# Shaping a minibinder for a Cytophagales sulfurtransferase

Our target was a sulfurtransferase from Cytophagales, or possibly one domain of it. The site was mostly helical, a hydrophobic patch bordered by charged side chains, and the binder was a 67-residue miniprotein.

Here is the target sequence: MKQIIEIELFDIEKLKNFLVVDIREREEFLEKNIGGINIPAHEITTRIAEIEAKENLVIVCSNGLRSSIMARVIHKKIPTANVYHLSEGIFQ

And here is the starting design: MSREERIAELREKIRVQIATLITLTATHKMLKADLGATEREINGAKQWYKDSFAKKERFKRELAEVL

The predicted pose of the binder on its target:
């Protein structure tokens, strides 16, 4: 099984062909975000097709905790993707 | 905001938290079965569940005040 790769905000600059997946609630995303697509945790299963074809996914939330959980969920659903997790979140 | 708009807003917030609770129930079961899951992730899912439950209860109380 591929390992989820833990990165920090600065490391995102080094990635190519990536999609940020923000798993926070919509109101949180609208207030402040770092781009990408917002798929709240409760919508991940029904919206997995929107990210399924992407090679490199960066899973984020505010402080990294919720996104660590959802990164594991996404990794199991798309075993072919390179899953990166923003370990300290977007506000660190 | 009108009364009707506030009612619709709160009902949607409640719906979102219920959907989140359902998701976290399944996710917590998956994490406990996953030999690679860390204690931090398992405990994190439990805490997230508690937080979502508290939000649902808060929005229900706010809704009752508007109804």
């Amino acid at each position: 099984m591929k390992q989820i790769i833990e990165i920090e905000l600065f490391d995102i600059e080094k990635l190519k062909n990536f999609l940020v997946v923000d798993i926070r609630e919509r109101e949180e995303f609208l207030e402040k975000n770092i781009g990408g697509i917002n798929i709240p945790a409760h919508e991940i299963t029904t919206r997995i097709a929107e990210i399924e074809a992407k090679e490199n996914l960066v899973i984020v939330c505010s402080n990294g905790l919720r996104s660590s959980i959802m990164a594991r969920v996404i990794h199991k659903k798309i075993p072919t993707a390179n899953v990166y997790h923003l370990s300290e979140g977007i506000f660190q | 905001m009108s009364r009707e708009e506030r009612i619709a807003e709160l009902r949607e917030k409640i719906r979102v938290q219920i959907a989140t609770l359902i998701t976290l129930t399944a996710t917590h079961k998956m994490l406990k079965a996953d030999l690679g899951a860390t204690e931090r992730e398992i405990n994190g899912a439990k805490q997230w569940y508690k937080d979502s439950f508290a939000k649902k209860e808060r929005f229900k109380r706010e809704l009752a005040e508007v109804l």

Let's walk across the site. At one end, binder V16, A19 and T23 on helix 1 gathered around target H42, and binder Q17 hydrogen-bonded to E25 in a target loop. In the middle, binder W48 on helix 2 lay against target A41, R66, I69 and M70. At the other end, the binder's turn between these helices and its flanking residues met target R72, V73 and K76.

Every structure and every effect on binding here came from a computer prediction, and none was measured. Each round applied mutations to the best design so far, which I'll call the working design.

## 1. M30Y, E41N and W48Y

We began with M30Y, E41N and W48Y, which came out behind in the prediction. Binder M30, on helix 1, had rested on target R72, V73 and K76, while binder E41, on helix 2, formed a salt bridge with that same arginine. Asparagine lacks the charge for that bridge, and tyrosine offers less surface than binder W48 did. Either loss could have mattered, but the variant could not be placed reliably on the target.

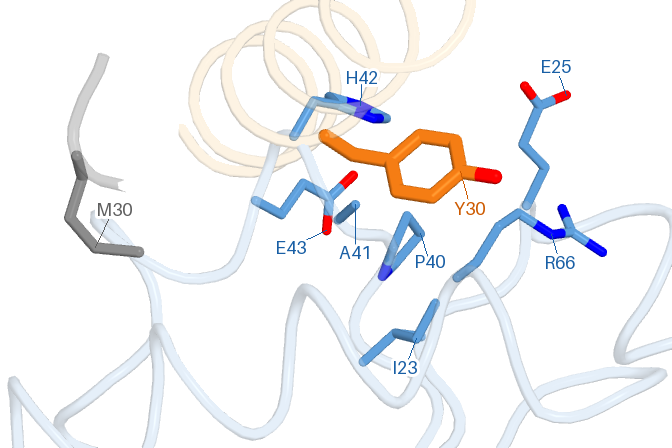
M30Y, with the variant overlaid on the earlier pose near target E25, H42 and R66, showing the old side chain in gray, the new one in orange and target residues in blue. In every panel, a dashed line is a polar contact in that particular model; only those that persist from model to model count as bonds in the text.

## 2. V16H, A19L and A37Q

V16H, A19L and A37Q were expected to hurt badly. The binder's small V16 and A19 had fitted against target H42, and its loop residue A37 against target R72. All these side chains grew, so crowding is a reasonable guess, though there was no dependable pose to check it against.

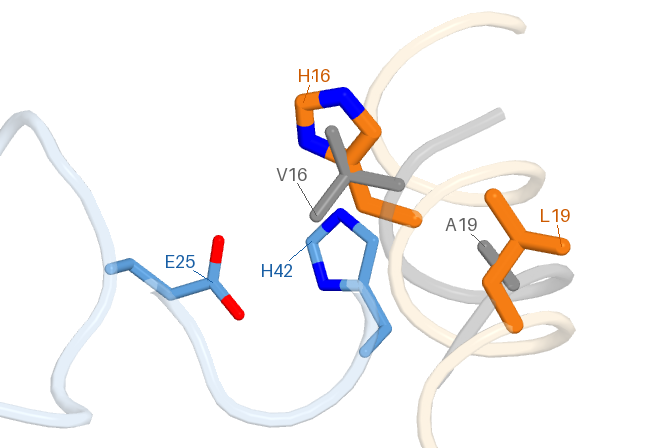
V16H and A19L beside target E25 and H42.

## 3. A37E and W48K

With A37E and W48K, the design fell far behind in the prediction. A glutamate in the binder's loop might seem a natural partner for target R72. But the lysine replaced a broad aromatic ring with a flexible, positive side chain, next to the target's hydrophobic I69 and M70 and positive R66. That probably outweighed any benefit, although the variant's placement remained uncertain.

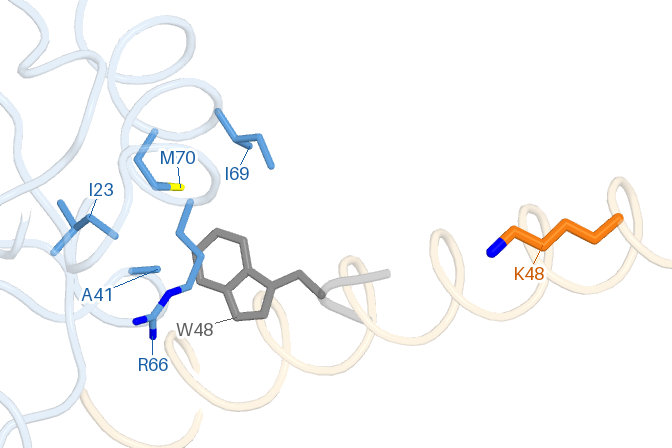
W48K overlaid on the earlier pose, among target A41, R66, I69 and M70.

## 4. V16S, T27K and E41Y

Next came V16S, T27K and E41Y, a combination expected to hurt a great deal. Serine offered target H42 less nonpolar surface, and tyrosine gave up the charge that paired with target R72. Lysine put a charge where binder T27 had grazed target I69 and V73. No trustworthy complex emerged, and any of the three could have contributed.

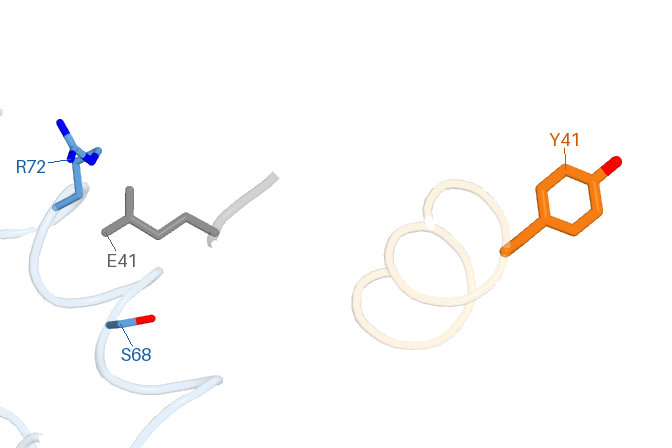
E41Y superimposed on the earlier pose, with target S68 and R72.

## 5. G36Y and E41Q

The prediction put G36Y with E41Q behind the working design. Both binder positions had engaged target R72, G36 through a backbone hydrogen bond and E41 through its charge. Glutamine keeps glutamate's length but is neutral, and tyrosine cannot bend a loop as freely as glycine. Without a reliable pose, we can only infer that the hold on the arginine suffered.

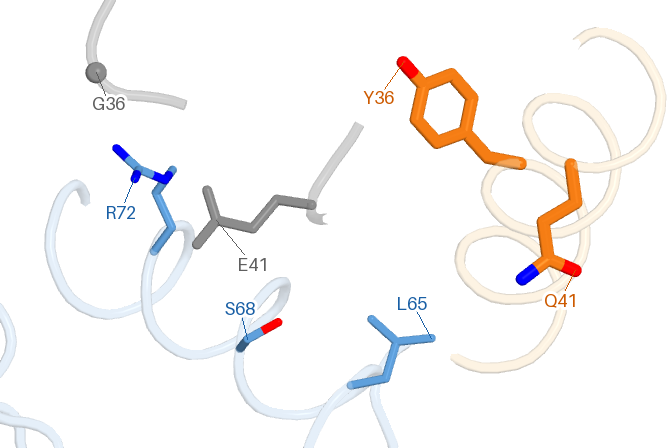
E41Q and G36Y laid over the earlier pose, near target L65, S68 and R72.

## 6. V16A and T23I

V16A and T23I were together expected to hurt. Both original binder residues had leaned on target H42 from helix 1. One now shrank, while the other grew and lost its hydroxyl, which may have spoiled the fit around the histidine ring. The prediction did not settle on a convincing arrangement.

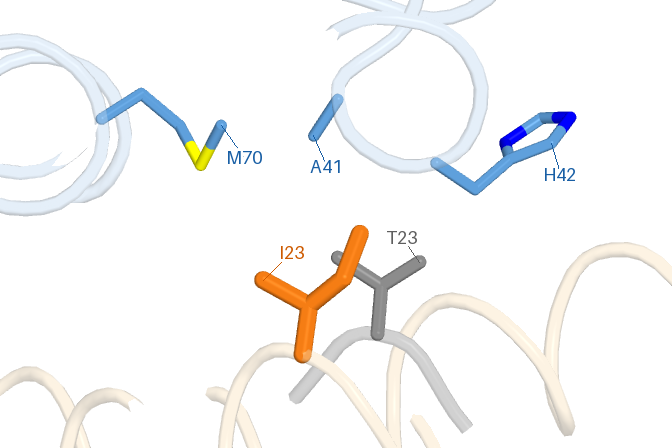
T23I alongside target A41, H42 and M70.

## 7. V16Y and W48E

This round paired V16Y with W48E and came out far behind in the prediction. A bulky ring replaced the valine beside target H42, and an acid replaced the tryptophan covering target I69 and M70. The new contacts could not be determined. Still, variants with either charge at binder position 48 had now fared very poorly, which suggested a need for hydrophobic surface there, though neither mutation was tested alone.

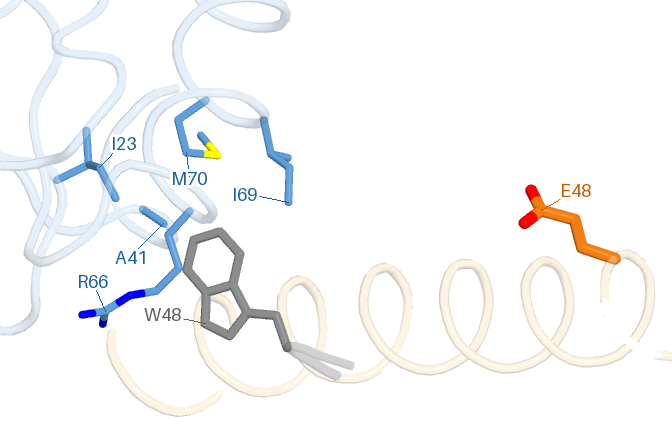
W48E overlaid on the earlier pose, facing target A41, R66, I69 and M70.

## 8. A26E and F59L

A26E and F59L left the prediction essentially unchanged. Neither binder position, one on each helix, made a lasting contact with the target before or after. Elsewhere, binder K55 gained a salt bridge to target E25 without evident benefit, and the mutations were not kept.

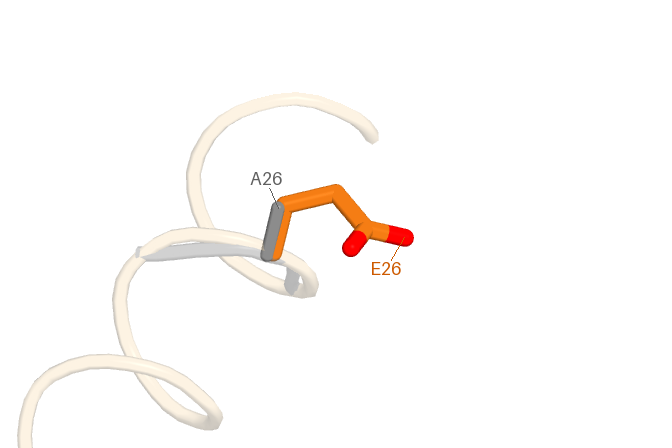
A26E, with no target residue near enough to draw.

## 9. Q47E and F59L

Q47E combined with F59L came out about level in the prediction. These helix 2 positions also stayed out of steady contact. Salt bridges appeared from binder D51 to target R66 and from binder K55 to target E25, perhaps adding little because water competes well for exposed charges. The starting sequence remained our working design.

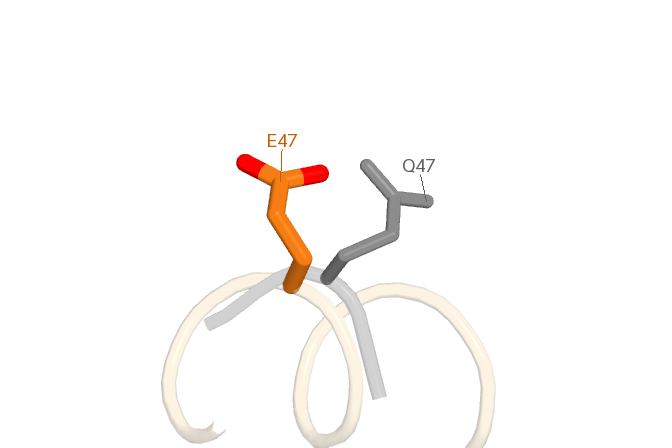
Q47E, with no target residue within drawing distance.

## 10. R15V and T23S

R15V and T23S came out behind in the prediction. Binder R15 had only brushed target H42, whereas binder T23 sat against it. Serine keeps threonine's hydroxyl but drops its methyl group, which may have supplied that packing. Valine is also a poorer helix former than arginine, and the uncertain pose left both explanations open.

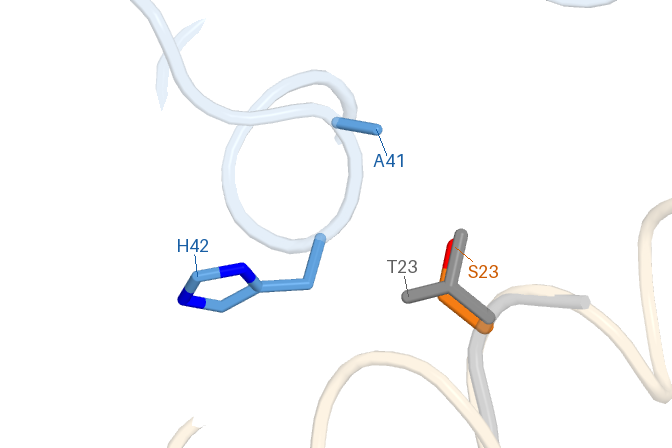
T23S next to target A41 and H42.

## 11. V16A, G36A and K55G

Taken together, V16A, G36A and K55G were expected to hurt severely. They trimmed the valine against target H42 and replaced the loop glycine bonded to target R72. Binder K55 had hardly reached target E25, but a glycine there could have loosened helix 2. These remain inferences, since the binder found no well-defined position.

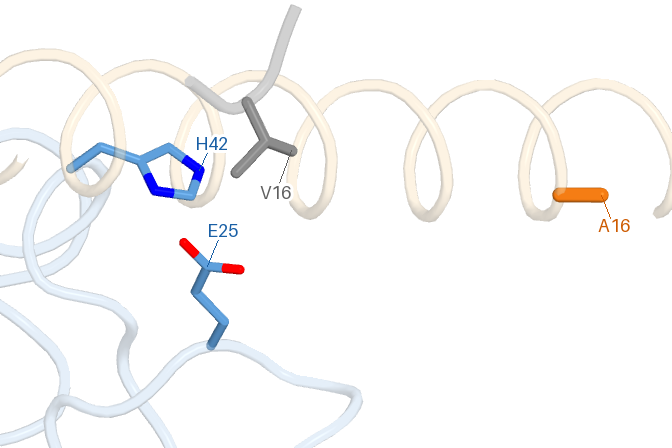
V16A superimposed on the earlier pose, with target E25 and H42.

## 12. G36Y and A37W

Then came G36Y and A37W, which trailed the working design in the prediction. Large aromatics replaced the tiny binder loop residues that had nestled against target R72. The loop may have needed to stay compact to present its backbone to the arginine, though no credible pose was available to confirm it.

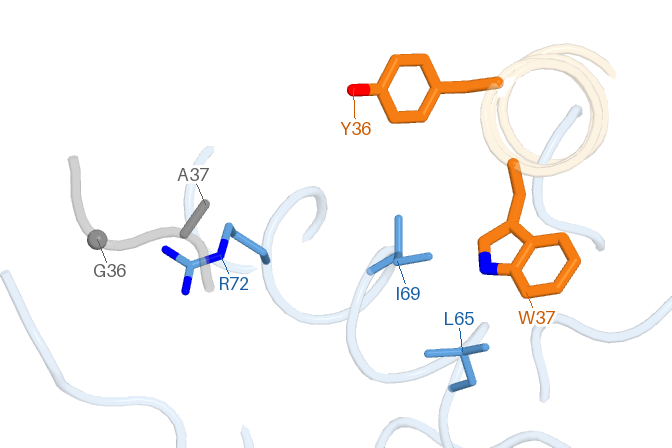
A37W and G36Y laid over the earlier pose, near target L65, I69 and R72.

## 13. Q17R and L31F

Q17R and L31F came out far ahead in the prediction. At binder position 17, the hydrogen bond to target E25 became a salt bridge. Farther along helix 1, leucine had touched only target R72, while the new phenylalanine spread over target I69, R72 and V73. Packing also appeared between binder T27 and target V73, binder E41 and target R72, and binder A45 and target I69.

So one end of the site gained a complementary charge and the other a broader hydrophobic cover. We cannot divide the credit, and both mutations entered the working design.

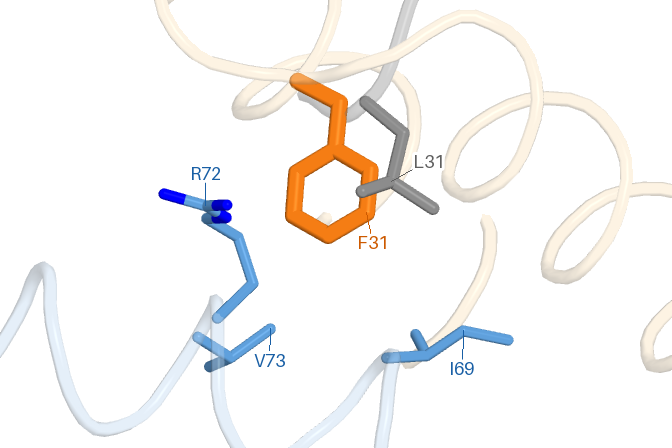
L31F with target I69, R72 and V73.

## 14. T27V, M30F and L35G

T27V, M30F and L35G were expected to help. Binder M30 had by now been resting on target V73 and K76, and phenylalanine reached target R72 as well. A flat ring plausibly suited this spot, since arginine and lysine both offer nonpolar stems beneath their charges. Binder V27 only skimmed target I69, M70 and V73, where threonine had pressed on V73, and binder position 35 stayed out of steady contact.

On helix 2, binder R40 now met target L65, and binder E41 packed against and hydrogen-bonded to target S68, although binder A45 left target I69. The new glycine may have let the loop adjust, but its effect was not isolated. All three mutations were carried forward.

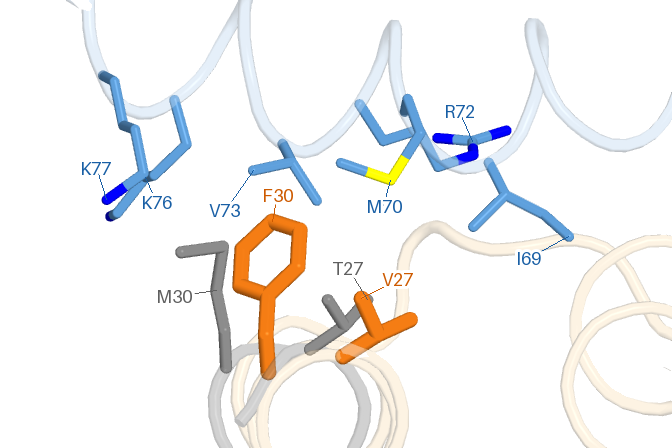
M30F and T27V beside target I69, M70, R72, V73 and K76.

## 15. V16L, F30L and R40T

With V16L, F30L and R40T, the prediction was roughly a tie. Binder L16 touched target H42 only lightly, binder L30 kept target V73 and K76 but lost R72, and binder T40 made no steady contact with target L65. Hydrogen bonds to target S68 and R72 also disappeared. New packing by binder V27 and F31 around target V73 and K76 may have compensated. The working design stayed as it was.

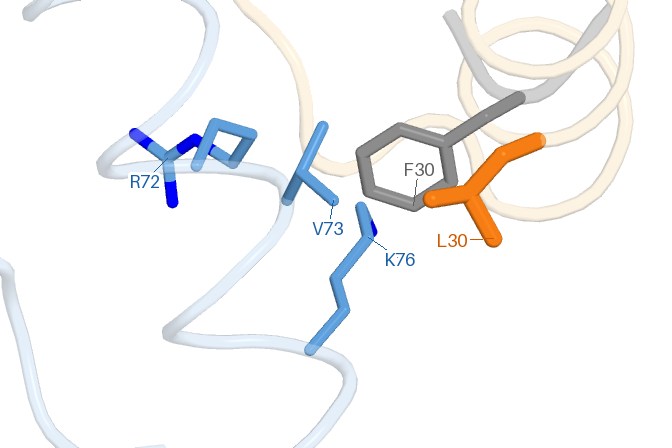
F30L facing target R72, V73 and K76.

## 16. G36Q, A37W and R40V

The prediction placed G36Q, A37W and R40V far behind. Binder Q36 preserved the backbone hydrogen bond to target R72, so that bond did not strictly require glycine. Binder W37 settled on target I69, but binder F31 lost that same residue, and binder F30 came away from target R72 and V73. Binder V40 scarcely reached target L65. One reading is that the bulkier loop displaced the phenylalanines, at a cost its new contact could not repay.

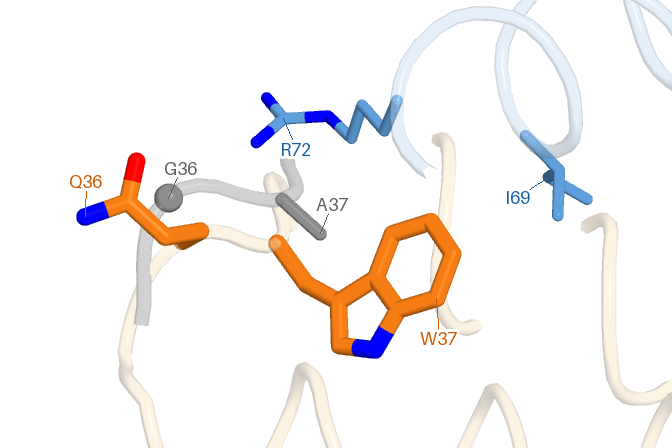
A37W and G36Q near target I69 and R72.

## 17. V27T, G35E and E41D

V27T, G35E and E41D were expected to hurt. Binder T27 regained its packing on target V73, and binder E35 found no steady partner. Binder D41 kept the hydrogen bond to target S68 but lost glutamate's packing on target S68, I69 and R72, along with the salt bridge. Binder D34 paired with that arginine instead. Aspartate's shorter reach is a plausible cause, as is the loss of the loop glycine.

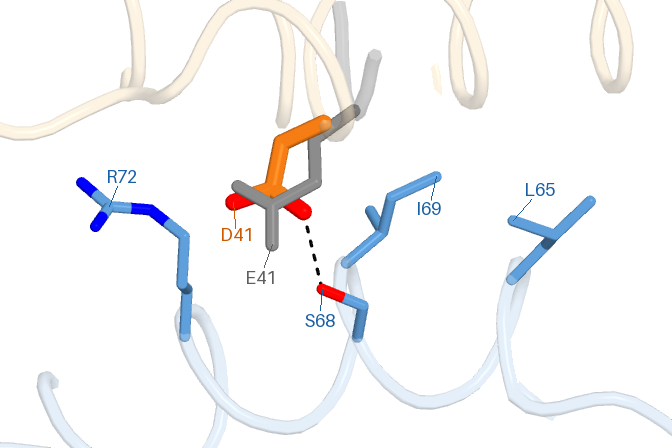
E41D among target L65, S68, I69 and R72.

## 18. R17E, A37L and E41D

R17E, A37L and E41D came out behind in the prediction. Reversing the charge at binder position 17 removed the salt bridge to target E25, as we would expect for like charges. This time binder D41 kept its bridge to target R72, so aspartate could reach after all. Binder L37, like alanine, only grazed that arginine, yet binder F30 lost target R72 and V73, and binder F31 traded target I69 for V73. Both the reversal and this repacking may have contributed.

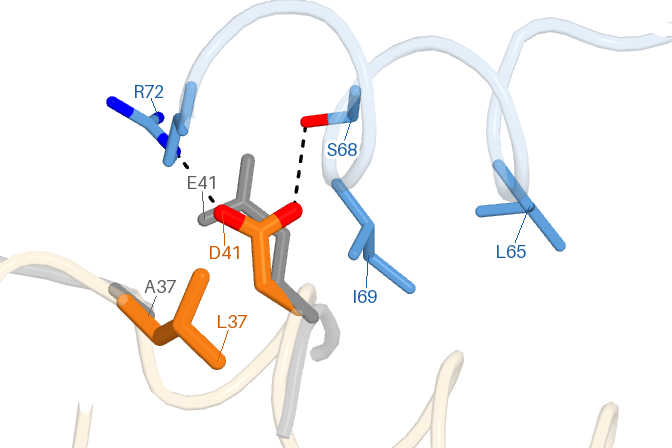
E41D and A37L with target L65, S68, I69 and R72.

## What the target asked of a binder

The best design overall came from round 14. It carried Q17R, T27V, M30F, L31F and L35G, had a confidently modelled interface, and finished far ahead of the start in the prediction.

Here is its sequence: MSREERIAELREKIRVRIATLITLTAVHKFFKADGGATEREINGAKQWYKDSFAKKERFKRELAEVL

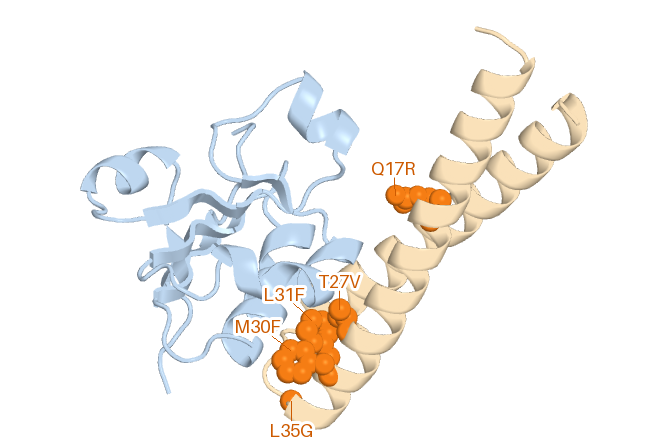
The whole final complex, with the target in pale blue, the binder in pale orange and side chains that differ from the start as orange spheres.

So what should you take away? At one end of the site, the predictions favored a positive side chain at binder position 17 opposite target E25, with the binder's compact V16, A19 and T23 around target H42. In the middle, they favored the broad ring of binder W48 over target A41, R66, I69 and M70.

At the other end, they favored hydrophobic side chains at binder positions 30 and 31, both phenylalanine in the best design, covering target I69, R72, V73 and K76. Small residues at binder positions 36 and 37 suited the loop beside target R72, and binder E41 combined charge, packing and a hydrogen bond across target S68, I69 and R72. Binder R40 rested on target L65 but seemed negotiable, since a variant with threonine there and leucines at 16 and 30 drew level.

Mutations always came in groups, so these preferences are inferences. With that caution, the predictions argued against a charge at binder position 48, an acid at 17, a neutral or shorter residue at 41, and bulk at 36 and 37. They favored keeping the hydrophobic patch covered, with complementary charges facing target E25 and R72.